Target, a putative bacterial protein of the peroxiredoxin/glutaredoxin family: MFHSQEGKRVPQVIFHTRQDDQWVDVSTDELFSHKTVIVFSLPGAFTPTCSSSHLPRYNELAGLFAQQGVDSIVCLSVNDAFVMNARKADQHADHIQFIPDGNGEFTRGMGMLVEKAALGFGTRSWRYSMLVRDGVVEKMFIEPDKSGDPFEVSDADTMLCYLAPGCQVQASVSLFTKPGCPFCARAKQMLVERGMPFEEILLGKDATSVSLRAVTGRATVPQVFIGGKHIGGSEELAAFLEQT

Starting binder, a nanobody: QVQLVESGGGSVQAGGSLRLSCVASGDTLSIYTMGWFRQAPGKEREGVAALVVKVRIIYYADSVKGRFTVSLDNAKNTVYLQMNSLKPEDTALYYCAAATPEIKRPLRPESYDYWGQGTQVTVSA

Here is the predicted structure of the unmutated complex.
């Protein structure tokens, strides 16, 4: 069970970083004093979720965070400085400051250390994000304590919409269709009525029946994806839209 | 240079729906943000909704949240405003706007470089 540190000062530690081929110590005061800082912490700098989802979106939204008064965005992980620098270069994450918590001191002080020995990782950080104002934690988004490396609340979109309450994320919608399909027409109508833009993938033009079966395991259209998740056909879409 | 043309305005009874369209032409790849604004008689122009095109983030004014929806059709360079559950207070001239640089306040009209001529929406009680 992880406990939020909201309202508390961040741990006072020294990070041993590598900058321009030199060792450079960076204190928590240097990172956080008189600044508004987003921190997101990863179980590992090169894990699949980190590479494909968590880090890229924070980098992509950096300009919008700056417009909300965020001075810096810090990616923190229980990894050494060389791993963190390689990660930054690999992702072309020019807007993110990478901070190695190699000894786990900051992560321990946040109460976010976890054992990943079964994966051969040793001790690592639980996945979370937080907003820190002048060294005090204002808001934390801690992933729920369950298996499978959950990624539900610490994402960049949740953080941005916390900072900018009128903010919403436009869901990406794709659907496989074919000409003359009444259920496809119904699915598109439901999406239009909700103001949800979509990309139509026409069988016989953009894809084949073989591709449909490979991606969905289904032989029928429509097949709808929202945010990359397979929702199903028109009936499943209707049920999905009723819940939102 | 960016040109914006709104359409879809008209008259509707309270509780009804309308869908506004804004077609962008010219240097559309340079557009960072598209916005919808409105101006009622005797009032200042106010932000209704804005879409940060490149990152798919939408901002809504509190007065329209849950009733209005912004969407984008990239293939047609068209931004839509679906207006549901319309109220007489929604009566206004509605404008589409575009900004090419990053902007600080997506719902503030002074942040936008390009404007359409507007389309009238009238909601009768």
């Amino acid at each position: 069970m992880f406990h939020s540190q909201e309202g508390k000062r961040v741990p006072q530690v020294i990070f041993h970083t590598r900058q321009d081929d030199q060792w450079v110590d960076v204190s928590t005061d240097e990172l956080f004093s008189h600044k508004t800082v987003i921190v997101f912490s990863l179980p590992g700098a090169f894990t699949p979720t980190c590479s494909s989802s968590h880090l890229p979106r924070y980098n992509e939204l950096a300009g919008l965070f700056a417009q909300q008064g965020v001075d810096s965005i810090v990616c923190l992980s229980v990894n050494d400085a060389f791993v963190m620098n390689a990660r930054k270069a690999d992702q072309h994450a020019d807007h993110i400051q990478f901070i190695p918590d190699g000894n786990g001191e900051f992560t321990r002080g946040m109460g976010m250390l976890v054992e990943k020995a079964a994966l051969g990782f040793g001790t690592r950080s639980w996945r979370y994000s937080m907003l820190v104002r002048d060294g005090v934690v204002e808001k934390m988004f801690i992933e729920p304590d369950k298996s499978g490396d959950p990624f539900e609340v610490s994402d960049a979109d949740t953080m941005l919409c916390y900072l900018a309450p009128g903010c919403q994320v436009q869901a990406s919608v794709s659907l496989f269709t074919k000409p003359g399909c009444p259920f496809c027409a119904r699915a598109k109508q439901m999406l239009v009525e909700r103001g949800m833009p979509f990309e139509e993938i026409l069988l016989g033009k953009d894809a084949t029946s073989v591709s449909l079966r490979a991606v969905t395991g289904r032989a029928t259209v429509p097949q709808v994806f929202i945010g990359g998740k397979h929702i199903g056909g028109s009936e499943e879409l209707a049920a999905f839209l009723e819940q939102t | 240079q960016v040109q914006l043309v709104e359409s879809g305005g008209g008259s509707v009874q309270a509780g009804g729906s309308l869908r506004l369209s804004c077609v962008a032409s010219g240097d559309t790849l340079s557009i960072y943000t598209m916005g919808w604004f409105r101006q009622a008689p005797g009032k200042e122009r106010e932000g209704v909704a804005a879409l940060v095109v490149k990152v798919r983030i939408i901002y809504y004014a509190d007065s329209v949240k849950g009733r209005f929806t912004v969407s984008l059709d990239n293939a047609k360079n068209t931004v839509y405003l679906q207006m549901n559950s319309l109220k007489p207070e929604d009566t206004a001239l509605y404008y589409c706007a575009a900004a090419t640089p990053e902007i600080k306040r997506p719902l503030r009209p002074e942040s936008y470089d390009y404007w359409g001529q507007g389309t009238q929406v009238t909601v009768s009680a």

The site combines a helical surface of the target, including Arg57, Glu60, Leu61, Leu64 and Leu160, with a loop running from Ala164 to Gln170. The nanobody meets it mainly through its second hypervariable loop, CDR2, and the neighbouring framework, with a smaller contact from CDR3. Residues are numbered sequentially along each chain, not by an antibody scheme.

All structures and binding outcomes here are computed, and none is measured. Each design is made from, and compared with, the best one so far, called the reference.

## Design 1: position 101

Changing proline 101 to serine makes no appreciable difference to predicted binding. Neither residue at this CDR3 position keeps a stable contact with the target, which may explain why a rigid ring and a small hydroxyl side chain serve about equally. The starting nanobody remains the reference.

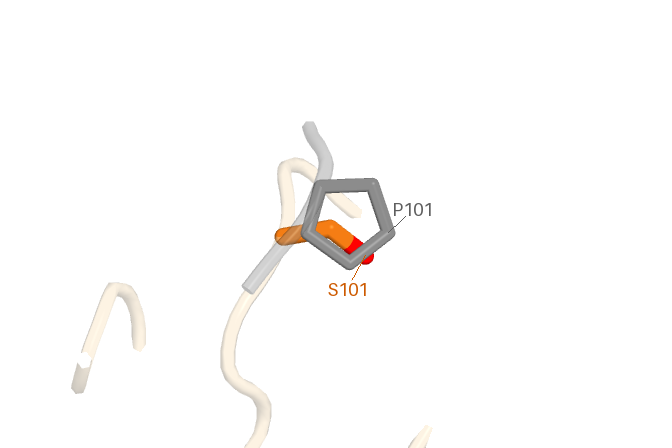
Proline 101 to serine, with no target residue near enough to draw; close-ups show the old side chain in gray, the new in orange and target residues in blue. Each close-up shows one of several predicted models, with close polar atoms joined by dashes; the discussion ignores those that don't recur across predictions.

## Design 2: position 102

The edit of glutamate 102 to threonine gives a predicted loss. In the reference, this CDR3 residue only grazes the target's Gly63 and Gln67, yet the shorter, uncharged threonine leaves the nanobody without a reliably modelled position. Such faint contacts do not explain the result. Glu102 stays.

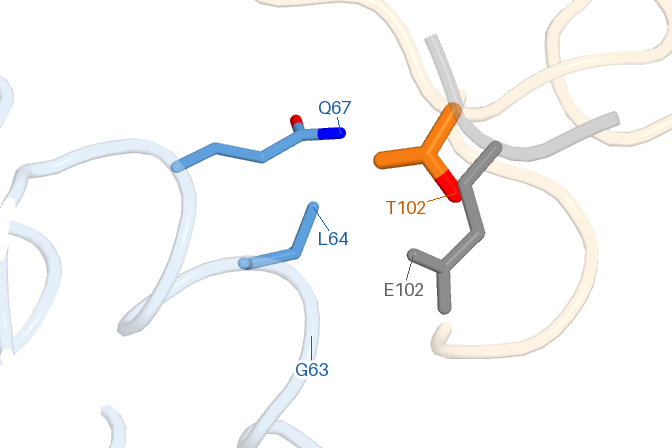
Glutamate 102 to threonine, near the target's Gly63, Leu64 and Gln67.

## Design 3: position 57

With isoleucine 57 changed to leucine, the design underperforms in silico. The binder's Ile57, in CDR2, rests against a hydrophobic patch formed by the target's Leu64, Leu160, Cys167 and Val169. With leucine, no convincing complex emerges. The two side chains are isomers that branch at different carbons, so shape probably matters here as well as hydrophobicity. The edit is dropped.

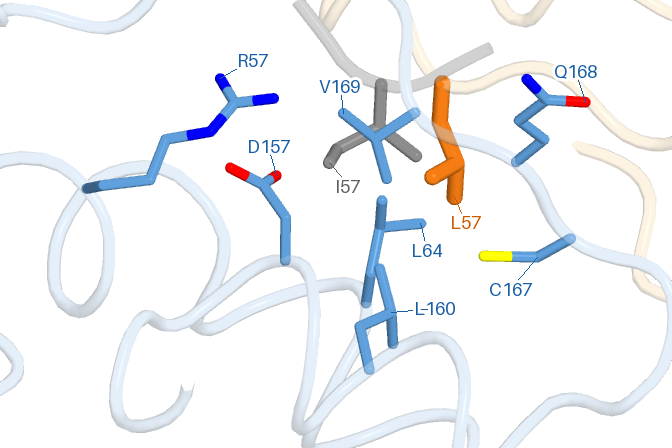
Isoleucine 57 to leucine, among target residues including Leu64, Leu160, Cys167 and Val169.

## Design 4: position 105

Replacing arginine 105 with aspartate brings a predicted gain. This CDR3 position has no lasting contact with the target before or after, and elsewhere the binder's Thr69 loses its packing against the target's Gly195. The contacts therefore offer no explanation, although reversing a charge could alter longer-range electrostatics or the loop's conformation. This design becomes the reference.

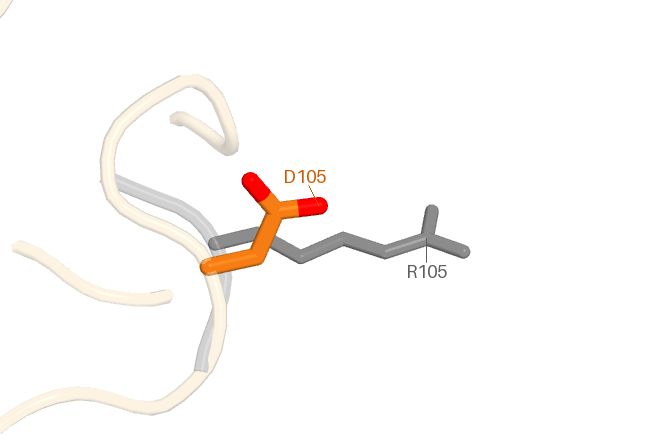
Arginine 105 to aspartate, with no target residue within drawing range.

## Design 5: position 57

Isoleucine 57 to phenylalanine produces a large predicted loss. In the reference, the isoleucine lies against the target's Leu64, Leu160 and Val169, whereas the variant cannot be placed with confidence. A broad, flat ring is plausibly a poor match for this patch, supporting the inference from leucine that nonpolar character alone is insufficient. Ile57 is retained.

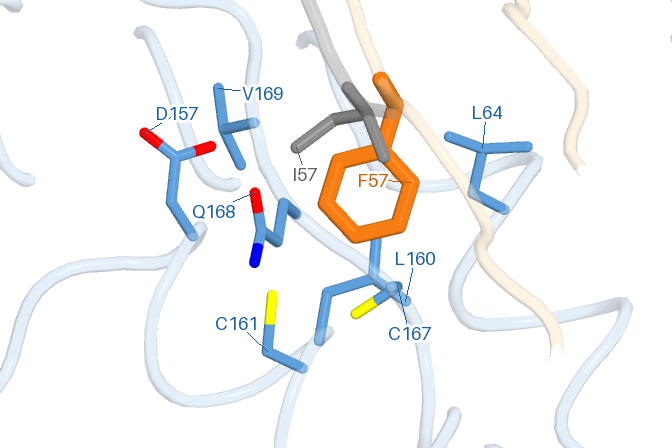
Isoleucine 57 to phenylalanine, with the target's Leu64, Leu160, Cys167 and Val169 among the residues shown.

## Design 6: position 55

A design changing valine 55 to aspartate underperforms in silico. Val55, in CDR2, hydrogen-bonds through its backbone to the target's Arg57 and packs against Glu60 and Leu61. Aspartate might seem a natural partner for the arginine, but the modelled binding mode becomes uncertain. Its carboxylate may be repelled by Glu60 and poorly accommodated beside Leu61. The reference stands.

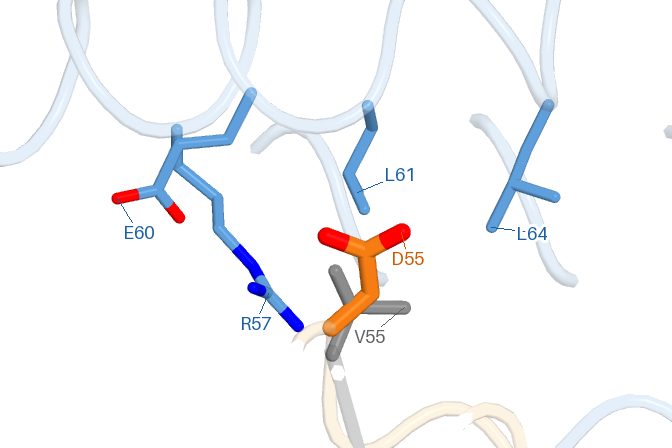
Valine 55 to aspartate, beside the target's Arg57, Glu60, Leu61 and Leu64.

## Design 7: position 52

Changing valine 52 to asparagine leads to a heavy predicted loss. This CDR2 valine touches the target's Leu64, and with asparagine no dependable arrangement of the two proteins is found. A leucine side chain cannot offer hydrogen bonds to an amide, so the edit probably trades a hydrophobic contact for an unsatisfied polar group. It is discarded.

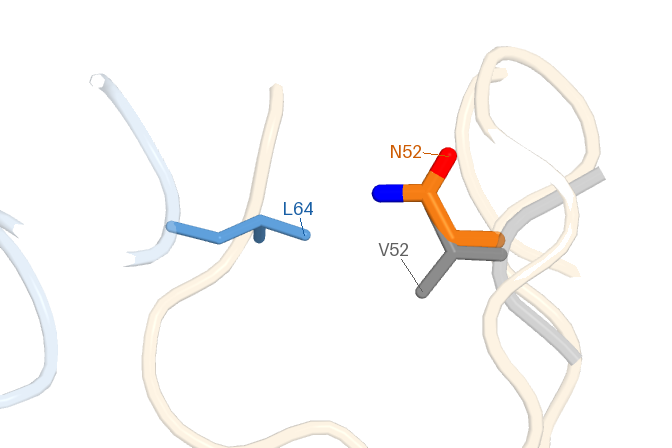
Valine 52 to asparagine, next to the target's Leu64.

## Design 8: positions 57, 102 and 103

Three edits come together: isoleucine 57 to tyrosine, glutamate 102 to leucine and isoleucine 103 to threonine. The design underperforms by a wide margin in silico.

In the reference, Ile57 contacts the target's Leu64, Leu160 and Val169, Glu102 lies against Gly63, and the backbone of Ile103 hydrogen-bonds to Gln67. The variant gives no trustworthy complex in which to follow these contacts. Tyrosine is suspect, given the result with phenylalanine, but the three effects cannot be separated. None of the edits is kept.

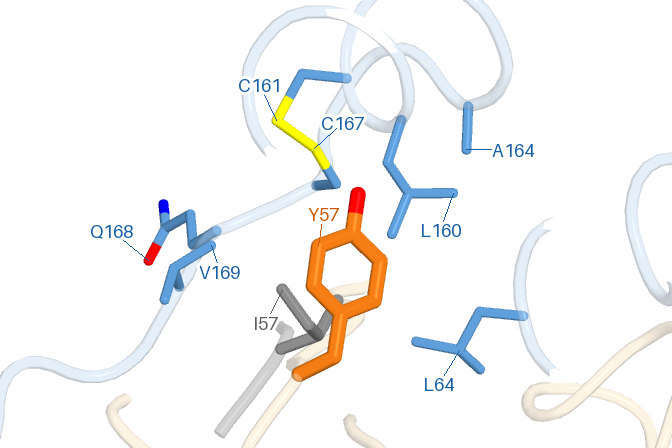
Isoleucine 57 to tyrosine, near target residues including Leu64, Leu160, Cys167 and Val169.

## Design 9: position 59

For tyrosine 59 to threonine, the result is a predicted loss. The CDR2 tyrosine packs against Ala164 and Cys167 in the target's loop, while the threonine design has no well-defined placement. Threonine keeps a hydroxyl but lacks the ring, and is probably too short to cover the same surface. Tyr59 remains.

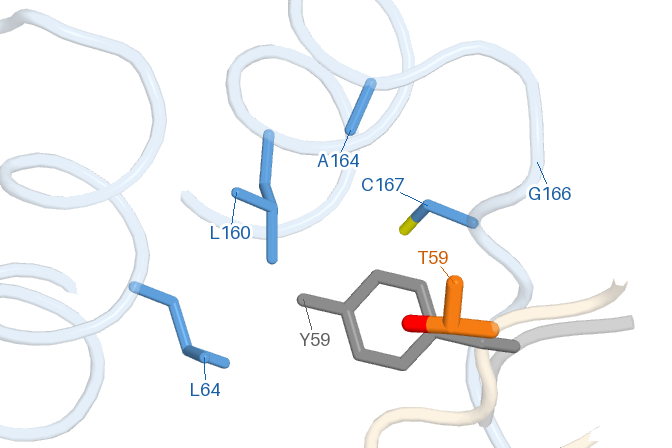
Tyrosine 59 to threonine, facing target residues including Ala164, Gly166 and Cys167.

## Design 10: positions 55, 102 and 103

This design combines valine 55 to asparagine, glutamate 102 to methionine and isoleucine 103 to leucine. The predicted loss is large.

The edits affect Val55's contacts with the target's Arg57, Glu60 and Leu61, along with the CDR3 contacts at Gly63 and Gln67, and no credible complex results. A polar residue at 55 may be unsuitable, as aspartate suggested, but either CDR3 edit could also contribute. The reference is unchanged.

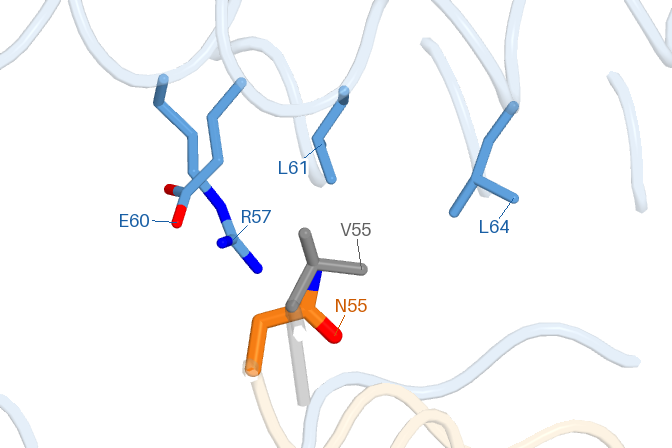
Valine 55 to asparagine, laid onto the earlier design's pose beside the target's Arg57, Glu60, Leu61 and Leu64.

## Design 11: positions 52, 55 and 58

Within CDR2, valine 52 changes to isoleucine, valine 55 to proline and isoleucine 58 to serine. The combination outperforms the reference in silico.

Ile52 maintains the contact with the target's Leu64. Pro55 still packs against Glu60 and Leu61, while the backbone hydrogen bond to the target's Arg57 passes to the binder's Arg56. Ser58 preserves a backbone-to-backbone hydrogen bond with Gln168 but gives up packing on Gln170.

Nearby, the binder's Ile57 exchanges Val169 for Leu61, and Tyr59 gains a contact with Gly166. The binder's Arg56 and Ser71 lose hydrogen bonds to the backbones of Gln170 and Gly195, respectively. CDR2 may sit better against the helical surface, although no single edit can be credited. All three enter the new reference.

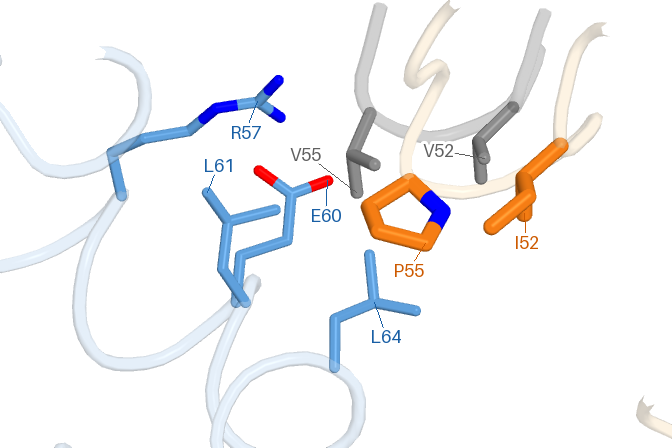
Valine 55 to proline and valine 52 to isoleucine, with the target's Arg57, Glu60, Leu61 and Leu64.

## Design 12: position 58

Serine 58 to tyrosine yields a predicted gain. The backbone hydrogen bond to the target's Gln168 persists, as it has with all three residues tried here. Tyrosine also restores the packing against Gln170 that isoleucine had, and this added surface is the likely benefit. Tyr58 is carried forward.

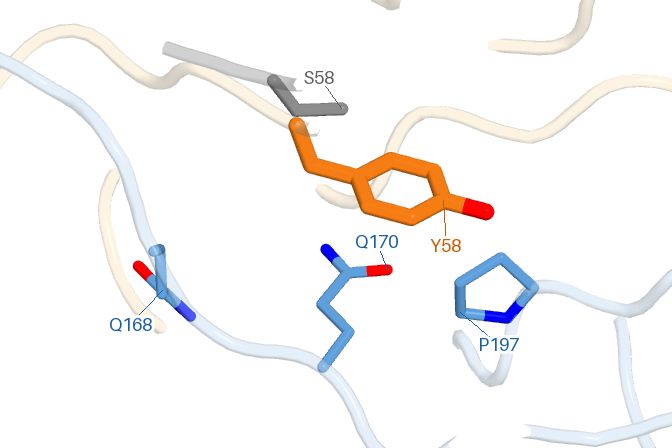
Serine 58 to tyrosine, alongside the target's Gln168, Gln170 and Pro197.

## Design 13: position 55

When proline 55 is changed to leucine, the design outperforms in silico. In the current reference, Pro55 makes the backbone hydrogen bond to the target's Arg57 and packs against Glu60, Leu61 and Leu64. Leucine keeps the same partners. Elsewhere, the binder's Lys104 gains contact with Gln67, and Arg56 loses its backbone hydrogen bond to the target's Arg57.

The contacts alone do not settle the cause, but the larger nonpolar side chain may cover this surface more fully. The design becomes the reference.

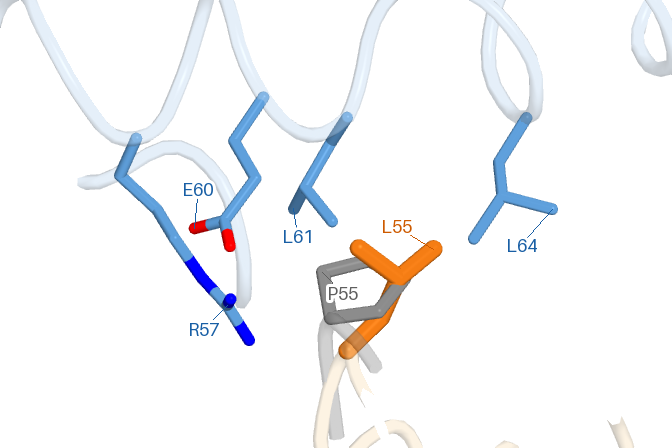
Proline 55 to leucine, against the target's Arg57, Glu60, Leu61 and Leu64.

## Design 14: position 55

Changing leucine 55 to serine results in a predicted loss. Serine retains the backbone hydrogen bond to the target's Arg57 but loses the packing against Glu60, Leu61 and Leu64. The binder's Tyr58 also loses contact with Pro197, while Val70 gains a backbone hydrogen bond to Gln170. Since the bond to Arg57 survives, the likeliest cause is the missing nonpolar packing. Leu55 stays.

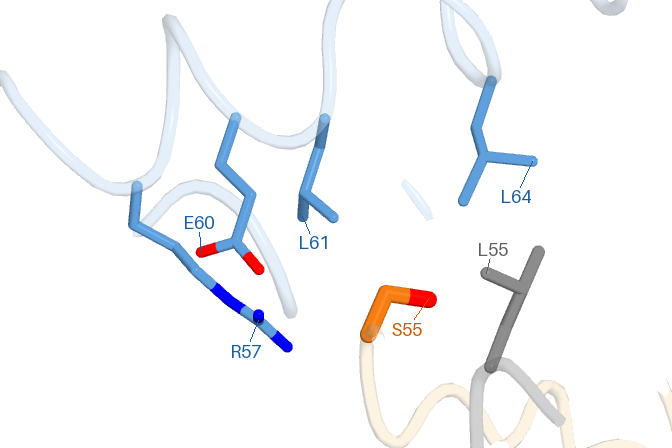
Leucine 55 to serine, by the target's Arg57, Glu60, Leu61 and Leu64.

## The resulting nanobody

Design 13 is the best overall. It differs from the start at Ile52, Leu55, Tyr58 and Asp105, far outperforms it in silico, and has a confidently modelled interface.

Its sequence is: QVQLVESGGGSVQAGGSLRLSCVASGDTLSIYTMGWFRQAPGKEREGVAALIVKLRIYYYADSVKGRFTVSLDNAKNTVYLQMNSLKPEDTALYYCAAATPEIKDPLRPESYDYWGQGTQVTVSA

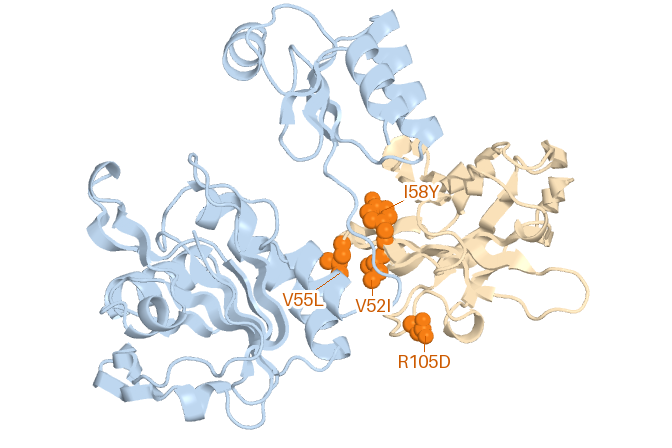
The whole final complex, with the target in pale blue, the binder in pale orange and side chains that differ from the start as orange spheres.

## What the target wants

The predictions favor aliphatic CDR2 side chains against the target's helical surface. Binder position 52 suits valine or isoleucine against Leu64. Position 55 does best with leucine, covering Glu60, Leu61 and Leu64. At 57, isoleucine is preferred to every alternative tried and ends up against Leu61, Leu64 and Leu160.

Along the target's loop, the predictions favor tyrosine at 58, reaching Gln170 and Pro197, and at 59, against Gly166 and Cys167. Backbone hydrogen bonds from binder positions 58 and 60 to Gln168 and Gly166 hold this edge in the model. In CDR3, keeping Glu102 and introducing Asp105 are both favored, for reasons the contacts leave open.

The edits to avoid, on these predictions, are polar or charged residues at 52 and 55, leucine or an aromatic ring at 57, and shortening Tyr59 to threonine.